Student: The target is a DUF4265 domain-containing protein, or possibly one domain of it: MRTVFVFPTGERAETVASLDRYLPKQRNPWTLDGNLYIDIEDEQTGYLFSDWDPEDVAILEAAVGHHPTWAVQIDISGRIDGTTEVHRMIALLLEHGGVATDDYTPHPWTLPEILSGAVDGLRFFDFRGYRELTREDERF

The starting design is a 67-residue minibinder: SKILERMEKRWIRSTVKHAAREGFDPARAEEVIRRLVREAREAGDPNFFTGTDPPDVAEVLRRVLGN

Predicted structure:
Amino acid sequence: MRTVFVFPTGERAETVASLDRYLPKQRNPWTLDGNLYIDIEDEQTGYLFSDWDPEDVAILEAAVGHHPTWAVQIDISGRIDGTTEVHRMIALLLEHGGVATDDYTPHPWTLPEILSGAVDGLRFFDFRGYRELTREDERF
Amino acid sequence: SKILERMEKRWIRSTVKHAAREGFDPARAEEVIRRLVREAREAGDPNFFTGTDPPDVAEVLRRVLGN
Repeated sequence: MRTVFVFPTGERAETVASLDRYLPKQRNPWTLDGNLYIDIEDEQTGYLFSDWDPEDVAILEAAVGHHPTWAVQIDISGRIDGTTEVHRMIALLLEHGGVATDDYTPHPWTLPEILSGAVDGLRFFDFRGYRELTREDERF
Repeated sequence: SKILERMEKRWIRSTVKHAAREGFDPARAEEVIRRLVREAREAGDPNFFTGTDPPDVAEVLRRVLGN
């Protein structure tokens, strides 16, 4: 599945409370219309950064000023585009600050950057733009 | 590329995690998921698994493992 990680400013429990309010009667993992799957990844499970390059972790640490010990993982079903749903969840989760990452750049995106910015010619969660940039690479 | 390798690892991990939540055996699901990635590479679409056009892997798993 396509994946977004969210690193909110604030405490894990505050994020859990926000998800419980927005997605009532759903628990960790939460779902949005059966198309987004949202859970908390804790570093102690051994999976949070297991597929991250060390350089990407260092970029994230520099952006947030510490080593994150948890994140919100959002997995997006292949049944939908998911851009609108992802932006909605990011607006909730980053309301009080923090960063989010997608699969397409190592950049940790702030909410202002997600709303209006581009990195390497891509917006946040720009899976179509990334596919167009890479269509020709495998032929050379 | 390093970006494609990172995406492949993440895509496989998240897709296997979801398959386990849907009640598929994780080991068998991973075999099918890795075959899907390999077949896309062989078909000349090696970035298809990166989610640029999202596949419905749950439907594939139901067809292969549920039937």

How does it sit on the target?

Tutor: All structures and binding effects here are computed, not measured. The binder's first helix lays Arg6, Arg10, Arg13, Lys17 and Arg21 along an acidic surface that includes target Asp56, Asp103, Asp51, Glu41 and Asp39. Binder Ile3 and Met7 rest against target Tyr130, while helix 3, the following loop and helix 4 reach target Arg131, Phe127 and Gly78.

Student: Binder Ser14, in helix 1, hydrogen-bonds to target Thr3 and the Met1 backbone. Does Ser14Lys push predicted affinity up or down?

Tutor: Neither, it seems, so the start remains the parent sequence, the best so far. The lysine forms salt bridges with target Asp39 and Asp75, but the binder shifts and loses contacts elsewhere, which may cancel the gain.

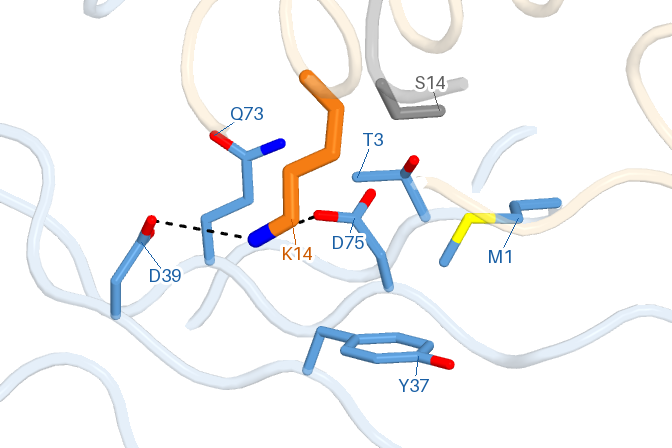
Ser14Lys, with the old side chain in gray, the new in orange, and target residues including Met1, Asp39 and Asp75 in blue. Each close-up shows one of several predicted models, with close polar atoms joined by dashes; the discussion ignores those that don't recur across predictions.

Student: Binder Arg6 and Arg13 pair with target Asp56 and Asp51, Ser14 bonds to target Thr3, and Gly51 in helix 3 grazes target Phe127. What is expected of Arg6Gln, Arg13Asp, Ser14Glu and Gly51Asn together, relative to the parent sequence?

Tutor: Binding is likely much impaired. No reliable pose emerges, and no single mutation can be blamed, but removing two positive charges and adding two negative ones plausibly suits this acidic surface poorly.

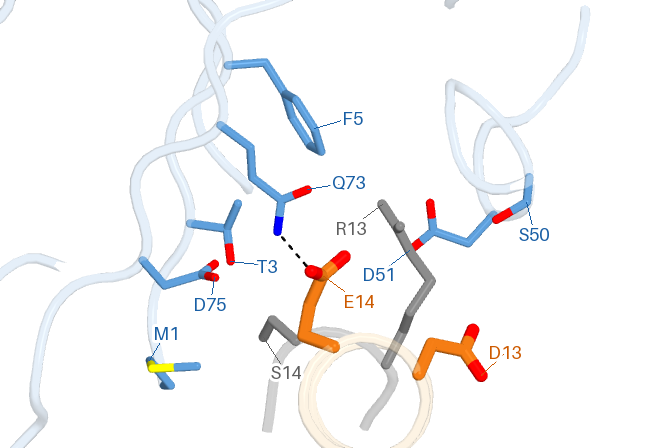
Arg13Asp and Ser14Glu, with target Thr3, Asp51 and Asp75.

Student: Binder Met7, in helix 1, lies against target Asp103, Tyr104 and Tyr130. Would Met7Leu leave binding unaffected?

Tutor: Yes, essentially, in the prediction, and methionine stays. Leucine still meets target Asp103 and Tyr130, though not Tyr104, so a similar hydrophobic side chain appears sufficient.

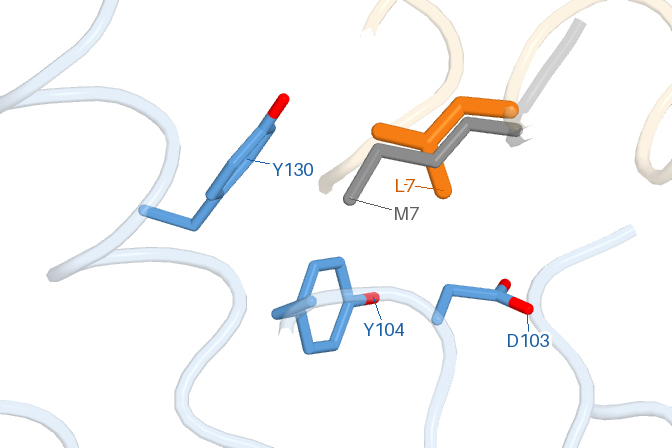
Met7Leu, with target Asp103, Tyr104 and Tyr130.

Student: Binder Arg6 and Ser14 bond to target Asp56 and Thr3, Lys9 skims target Asp51, and Pro46 in helix 3 meets target Glu138. What is the expected outcome of combining Arg6Thr, Lys9Asn, Ser14Asn and Pro46His?

Tutor: Probably greatly diminished binding, so the parent sequence stands. There is no dependable pose to interpret. Losing two positive charges may contribute, but the four effects cannot be separated.

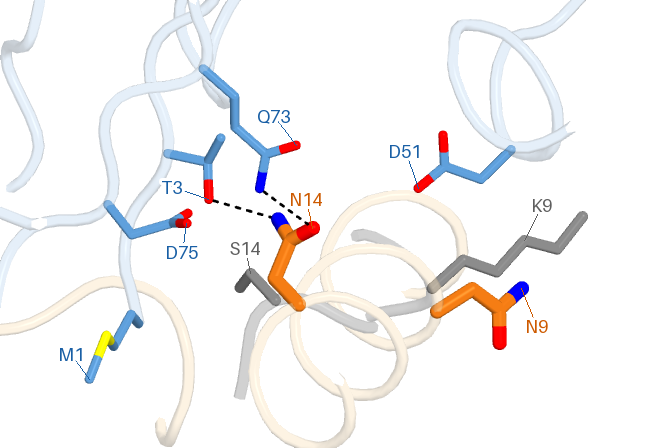
Ser14Asn and Lys9Asn, with target Thr3, Asp51 and Asp75.

Student: Binder Ile3, early in helix 1, leans on target Tyr130. Does Ile3Val tend to improve or spoil binding?

Tutor: It is predicted to improve it greatly, and this design becomes the parent sequence. Valine touches both target Tyr104 and Tyr130, and binder Arg6, Arg10 and Ser14 gain packing contacts. Being one carbon smaller may let it seat the helix more snugly.

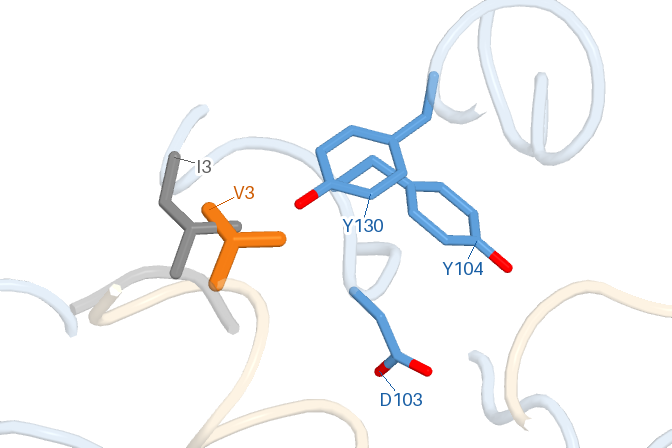
Ile3Val, with target Asp103, Tyr104 and Tyr130.

Student: Binder Arg6 pairs with target Asp56, and also lies against target Asp103 and hydrogen-bonds to its backbone. What would you anticipate from Arg6Lys?

Tutor: A large decline in predicted binding. Lysine keeps the salt bridge but loses both interactions with target Asp103. Charge alone seems insufficient here: arginine's broad guanidinium group can engage two partners at once.

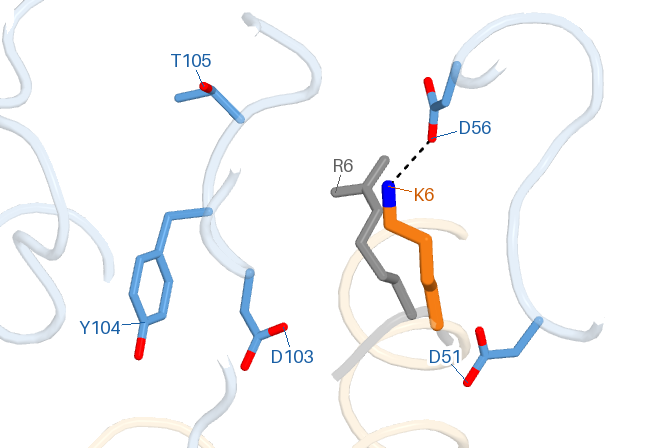
Arg6Lys, with target Asp56, Asp103 and Tyr104.

Student: Binder Thr15, in helix 1, hydrogen-bonds to the backbone of target Met1. Does Thr15Asn move affinity up or down?

Tutor: Up, by prediction, and the mutation joins the parent sequence. Asparagine only brushes target Met1, and binder Ala40 gains contact with target Phe140, while binder Ser14 and Lys17 lose some interactions. These contacts do not readily explain the gain.

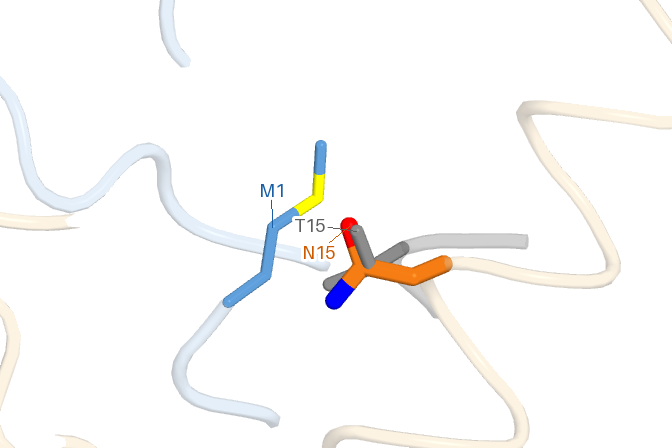
Thr15Asn, with target Met1.

Student: Binder His18, in helix 1, meets target Met1 and Tyr37 and bonds to Asp75. Binder Val37, in helix 2, grazes target Phe140. Binder Thr50, in helix 3, now rests on target Arg131, which binder Thr52 skims from the next loop. How should His18Phe, Val37Ala, Thr50Ile and Thr52Val together compare with the parent sequence?

Tutor: Binding is expected to improve, and all four are carried forward. Binder Ile50 packs against target Phe127 and forms backbone-to-backbone hydrogen bonds with target Met1 and Gly78. The other three make little or no contact, while binder Arg13 gains target Phe5 and Leu48. A hydrophobic residue at position 50 may help settle the backbone, though no mutation can be credited individually.

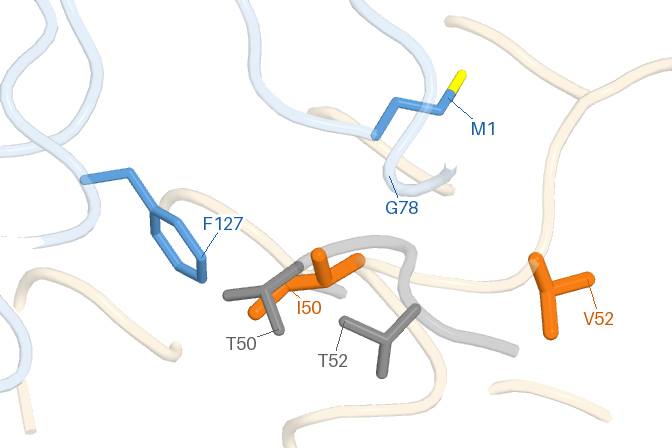
Thr50Ile and Thr52Val, with the old binder laid onto the new pose beside target Met1, Gly78 and Phe127.

Student: Binder Asp53, in that loop, hydrogen-bonds to target Ser77 and forms a salt bridge with target Arg79. Is it true that Asp53Ser would leave binding unaffected?

Tutor: No, predicted binding drops. Serine hydrogen-bonds to target Arg79 but gives up the charge pairing and the Ser77 contacts. This basic spot on the target seems to prefer an acidic partner.

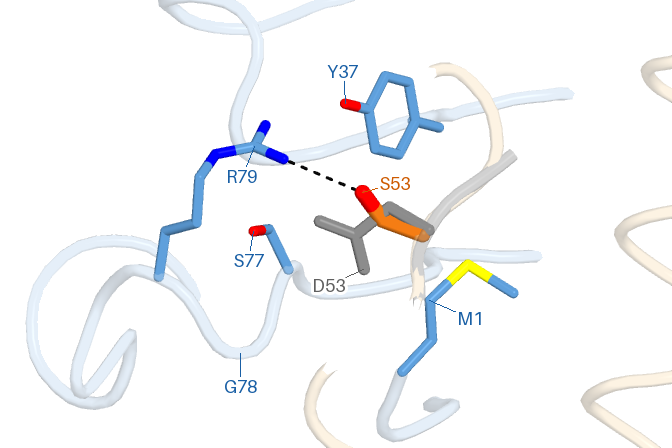
Asp53Ser, with target Ser77, Gly78 and Arg79.

Student: Binder Ser1 bonds to target Glu138 and Arg139. In helix 1, Val3 meets target Tyr104 and Tyr130, Trp11 covers target Met1, and Val16 grazes target Tyr47. What is the expected outcome of Ser1Tyr, Val3Trp, Trp11Met and Val16Trp together?

Tutor: Probably much weaker binding, so none is kept. Binder Tyr1 moves to target Thr134 and Asp137. Binder Trp3 and Met11 keep their positions' partners, and Trp16 lies against target Tyr47. Bulk at position 3 may be costly, consistent with valine outranking isoleucine, but the other mutations could matter too.

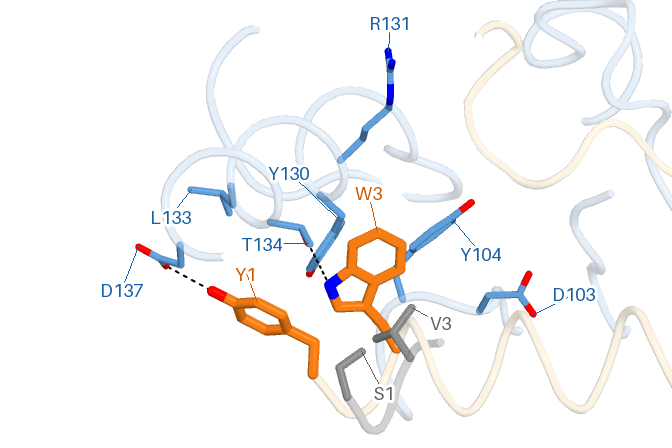
Val3Trp and Ser1Tyr, with target Tyr104, Tyr130, Thr134 and Asp137.

Student: Binder Asp45, in the loop before helix 3, hardly reaches target Phe140. Does Asp45Ser tend to improve or spoil binding?

Tutor: It tends to spoil it in the model. Serine makes the same faint contact, and contacts elsewhere are both gained and lost, leaving no clear explanation. Aspartate might help stabilize the start of helix 3.

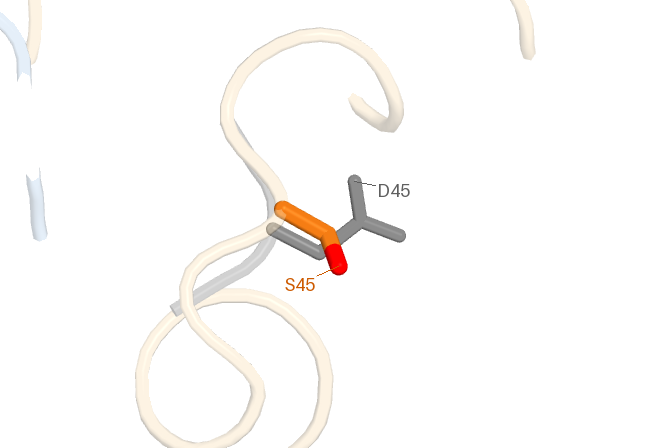
Asp45Ser, with no target residue close enough to be drawn.

Student: Binder Ser1, at the chain's tip, hydrogen-bonds to target Glu138 and pairs backbones with target Arg139. What would you anticipate from Ser1Gln?

Tutor: A decline in computed binding. Glutamine loses both bonds and only skims target Tyr130 and Asp137. Tyrosine lost those bonds too, suggesting that a small polar residue fits better against the target's tail.

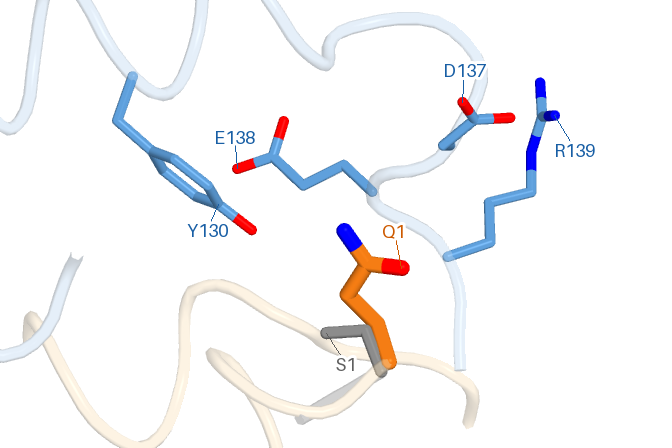
Ser1Gln, with target Tyr130, Asp137, Glu138 and Arg139.

Student: Binder Pro46, in helix 3, now sits against target Phe140. Does Pro46Phe push affinity up or down?

Tutor: Neither direction is predicted, and proline stays. Phenylalanine lies against target Arg131 instead, perhaps trading one contact for another of similar worth.

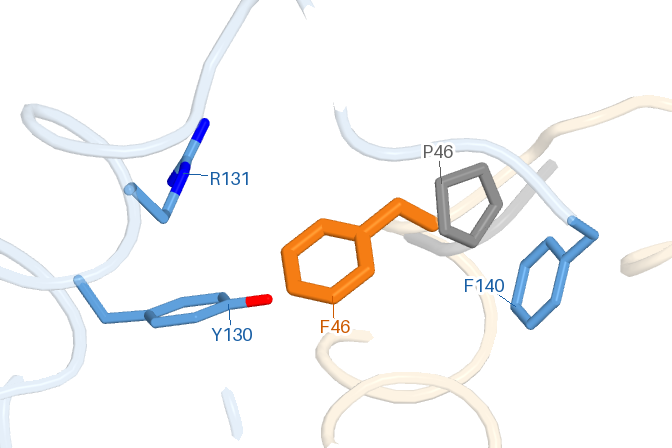
Pro46Phe, with target Tyr130, Arg131 and Phe140.

Student: Binder Ser14 now hydrogen-bonds to target Gln73 and Asp75. What is expected of Ser14Thr relative to the parent sequence?

Tutor: Likely comparable binding, so serine stays. Threonine keeps the bond to target Gln73, loses the one to Asp75, and touches Met1. Together with the lysine result, this suggests some latitude at this position.

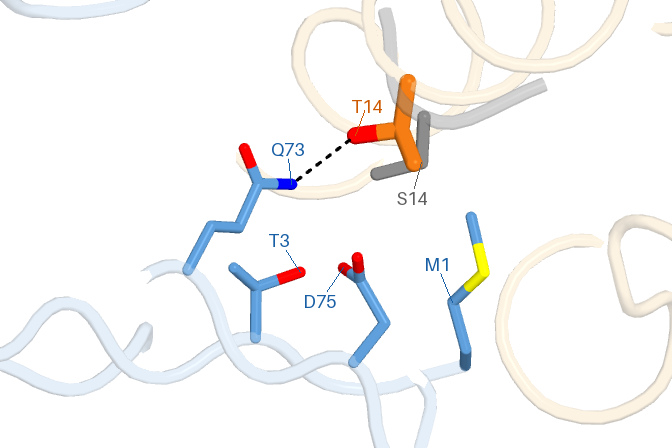
Ser14Thr, with target Met1, Gln73 and Asp75.

Student: Binder Lys17, in helix 1, bridges target Asp39 and Glu41 and bonds to target Gln73. Would Lys17Arg leave binding unaffected?

Tutor: No, modelled binding drops. Arginine keeps all those partners, so its own contacts do not explain the loss. Its larger head may disturb binder Arg13, one helical turn away, which loses its hold on target Leu48, although Ser14Thr loosens Arg13 without a clear cost.

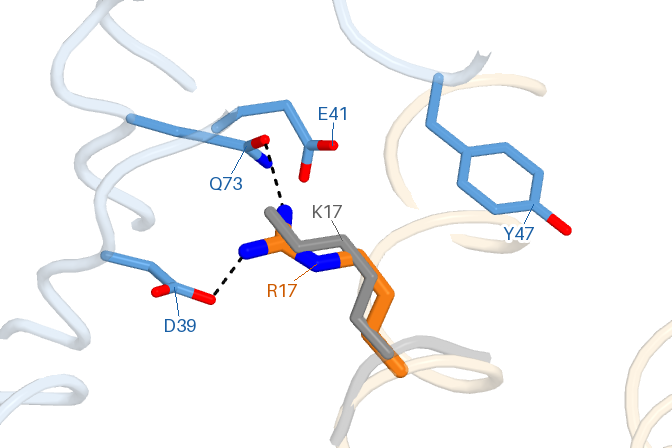
Lys17Arg, with target Asp39, Glu41 and Gln73.

Student: Returning to binder Pro46 and its contact with target Phe140, what is the expected outcome of Pro46Glu?

Tutor: Probably unchanged binding, and the parent sequence stands. Glutamate hydrogen-bonds to target Tyr130 instead. With proline, phenylalanine and glutamate faring alike, this position appears permissive.

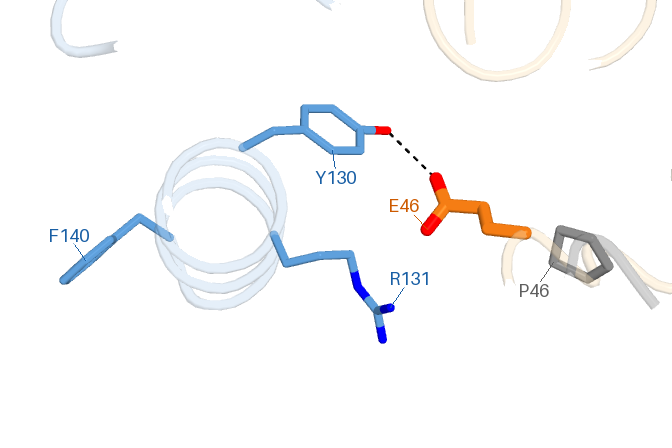
Pro46Glu, with target Tyr130, Arg131 and Phe140.

Student: Which design ranks highest overall?

Tutor: The one carrying Ile3Val, Thr15Asn, His18Phe, Val37Ala, Thr50Ile and Thr52Val. It is predicted to bind far better than the start, with a confidently modelled interface. Its sequence is: SKVLERMEKRWIRSNVKFAAREGFDPARAEEVIRRLAREAREAGDPNFFIGVDPPDVAEVLRRVLGN

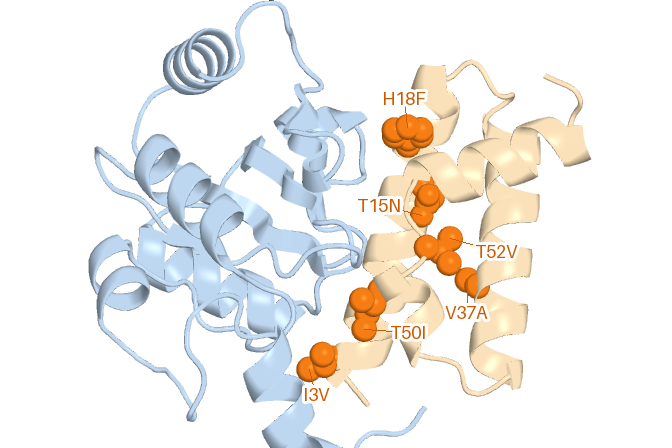
The whole final complex, with the target in pale blue, the binder in pale orange, and side chains that differ from the start as orange spheres.

Student: What does this target want from a binder?

Tutor: The predictions favor a positively charged helix along its acidic surface, carried by binder Arg6, Arg10, Arg13, Lys17 and Arg21. Shape matters as well as charge: position 6 prefers arginine, spanning target Asp56 and Asp103, while position 17 prefers lysine.

Around that helix, they favor a compact valine at binder position 3 against target Tyr104 and Tyr130, serine at position 1 beside the target's tail, and aspartate at position 53 facing target Arg79. Binder Asn15 and Asp45 are preferred for less clear reasons. Binder Ile50, against target Phe127, is supported only as part of a group, and binder positions 7, 14 and 46 tolerate the single mutations tried.

The predictions argue against treating lysine and arginine as interchangeable, enlarging the residues at positions 1 and 3, or removing the charge at position 53. On the evidence of combined mutations, they also disfavor stripping positive charge from the first helix.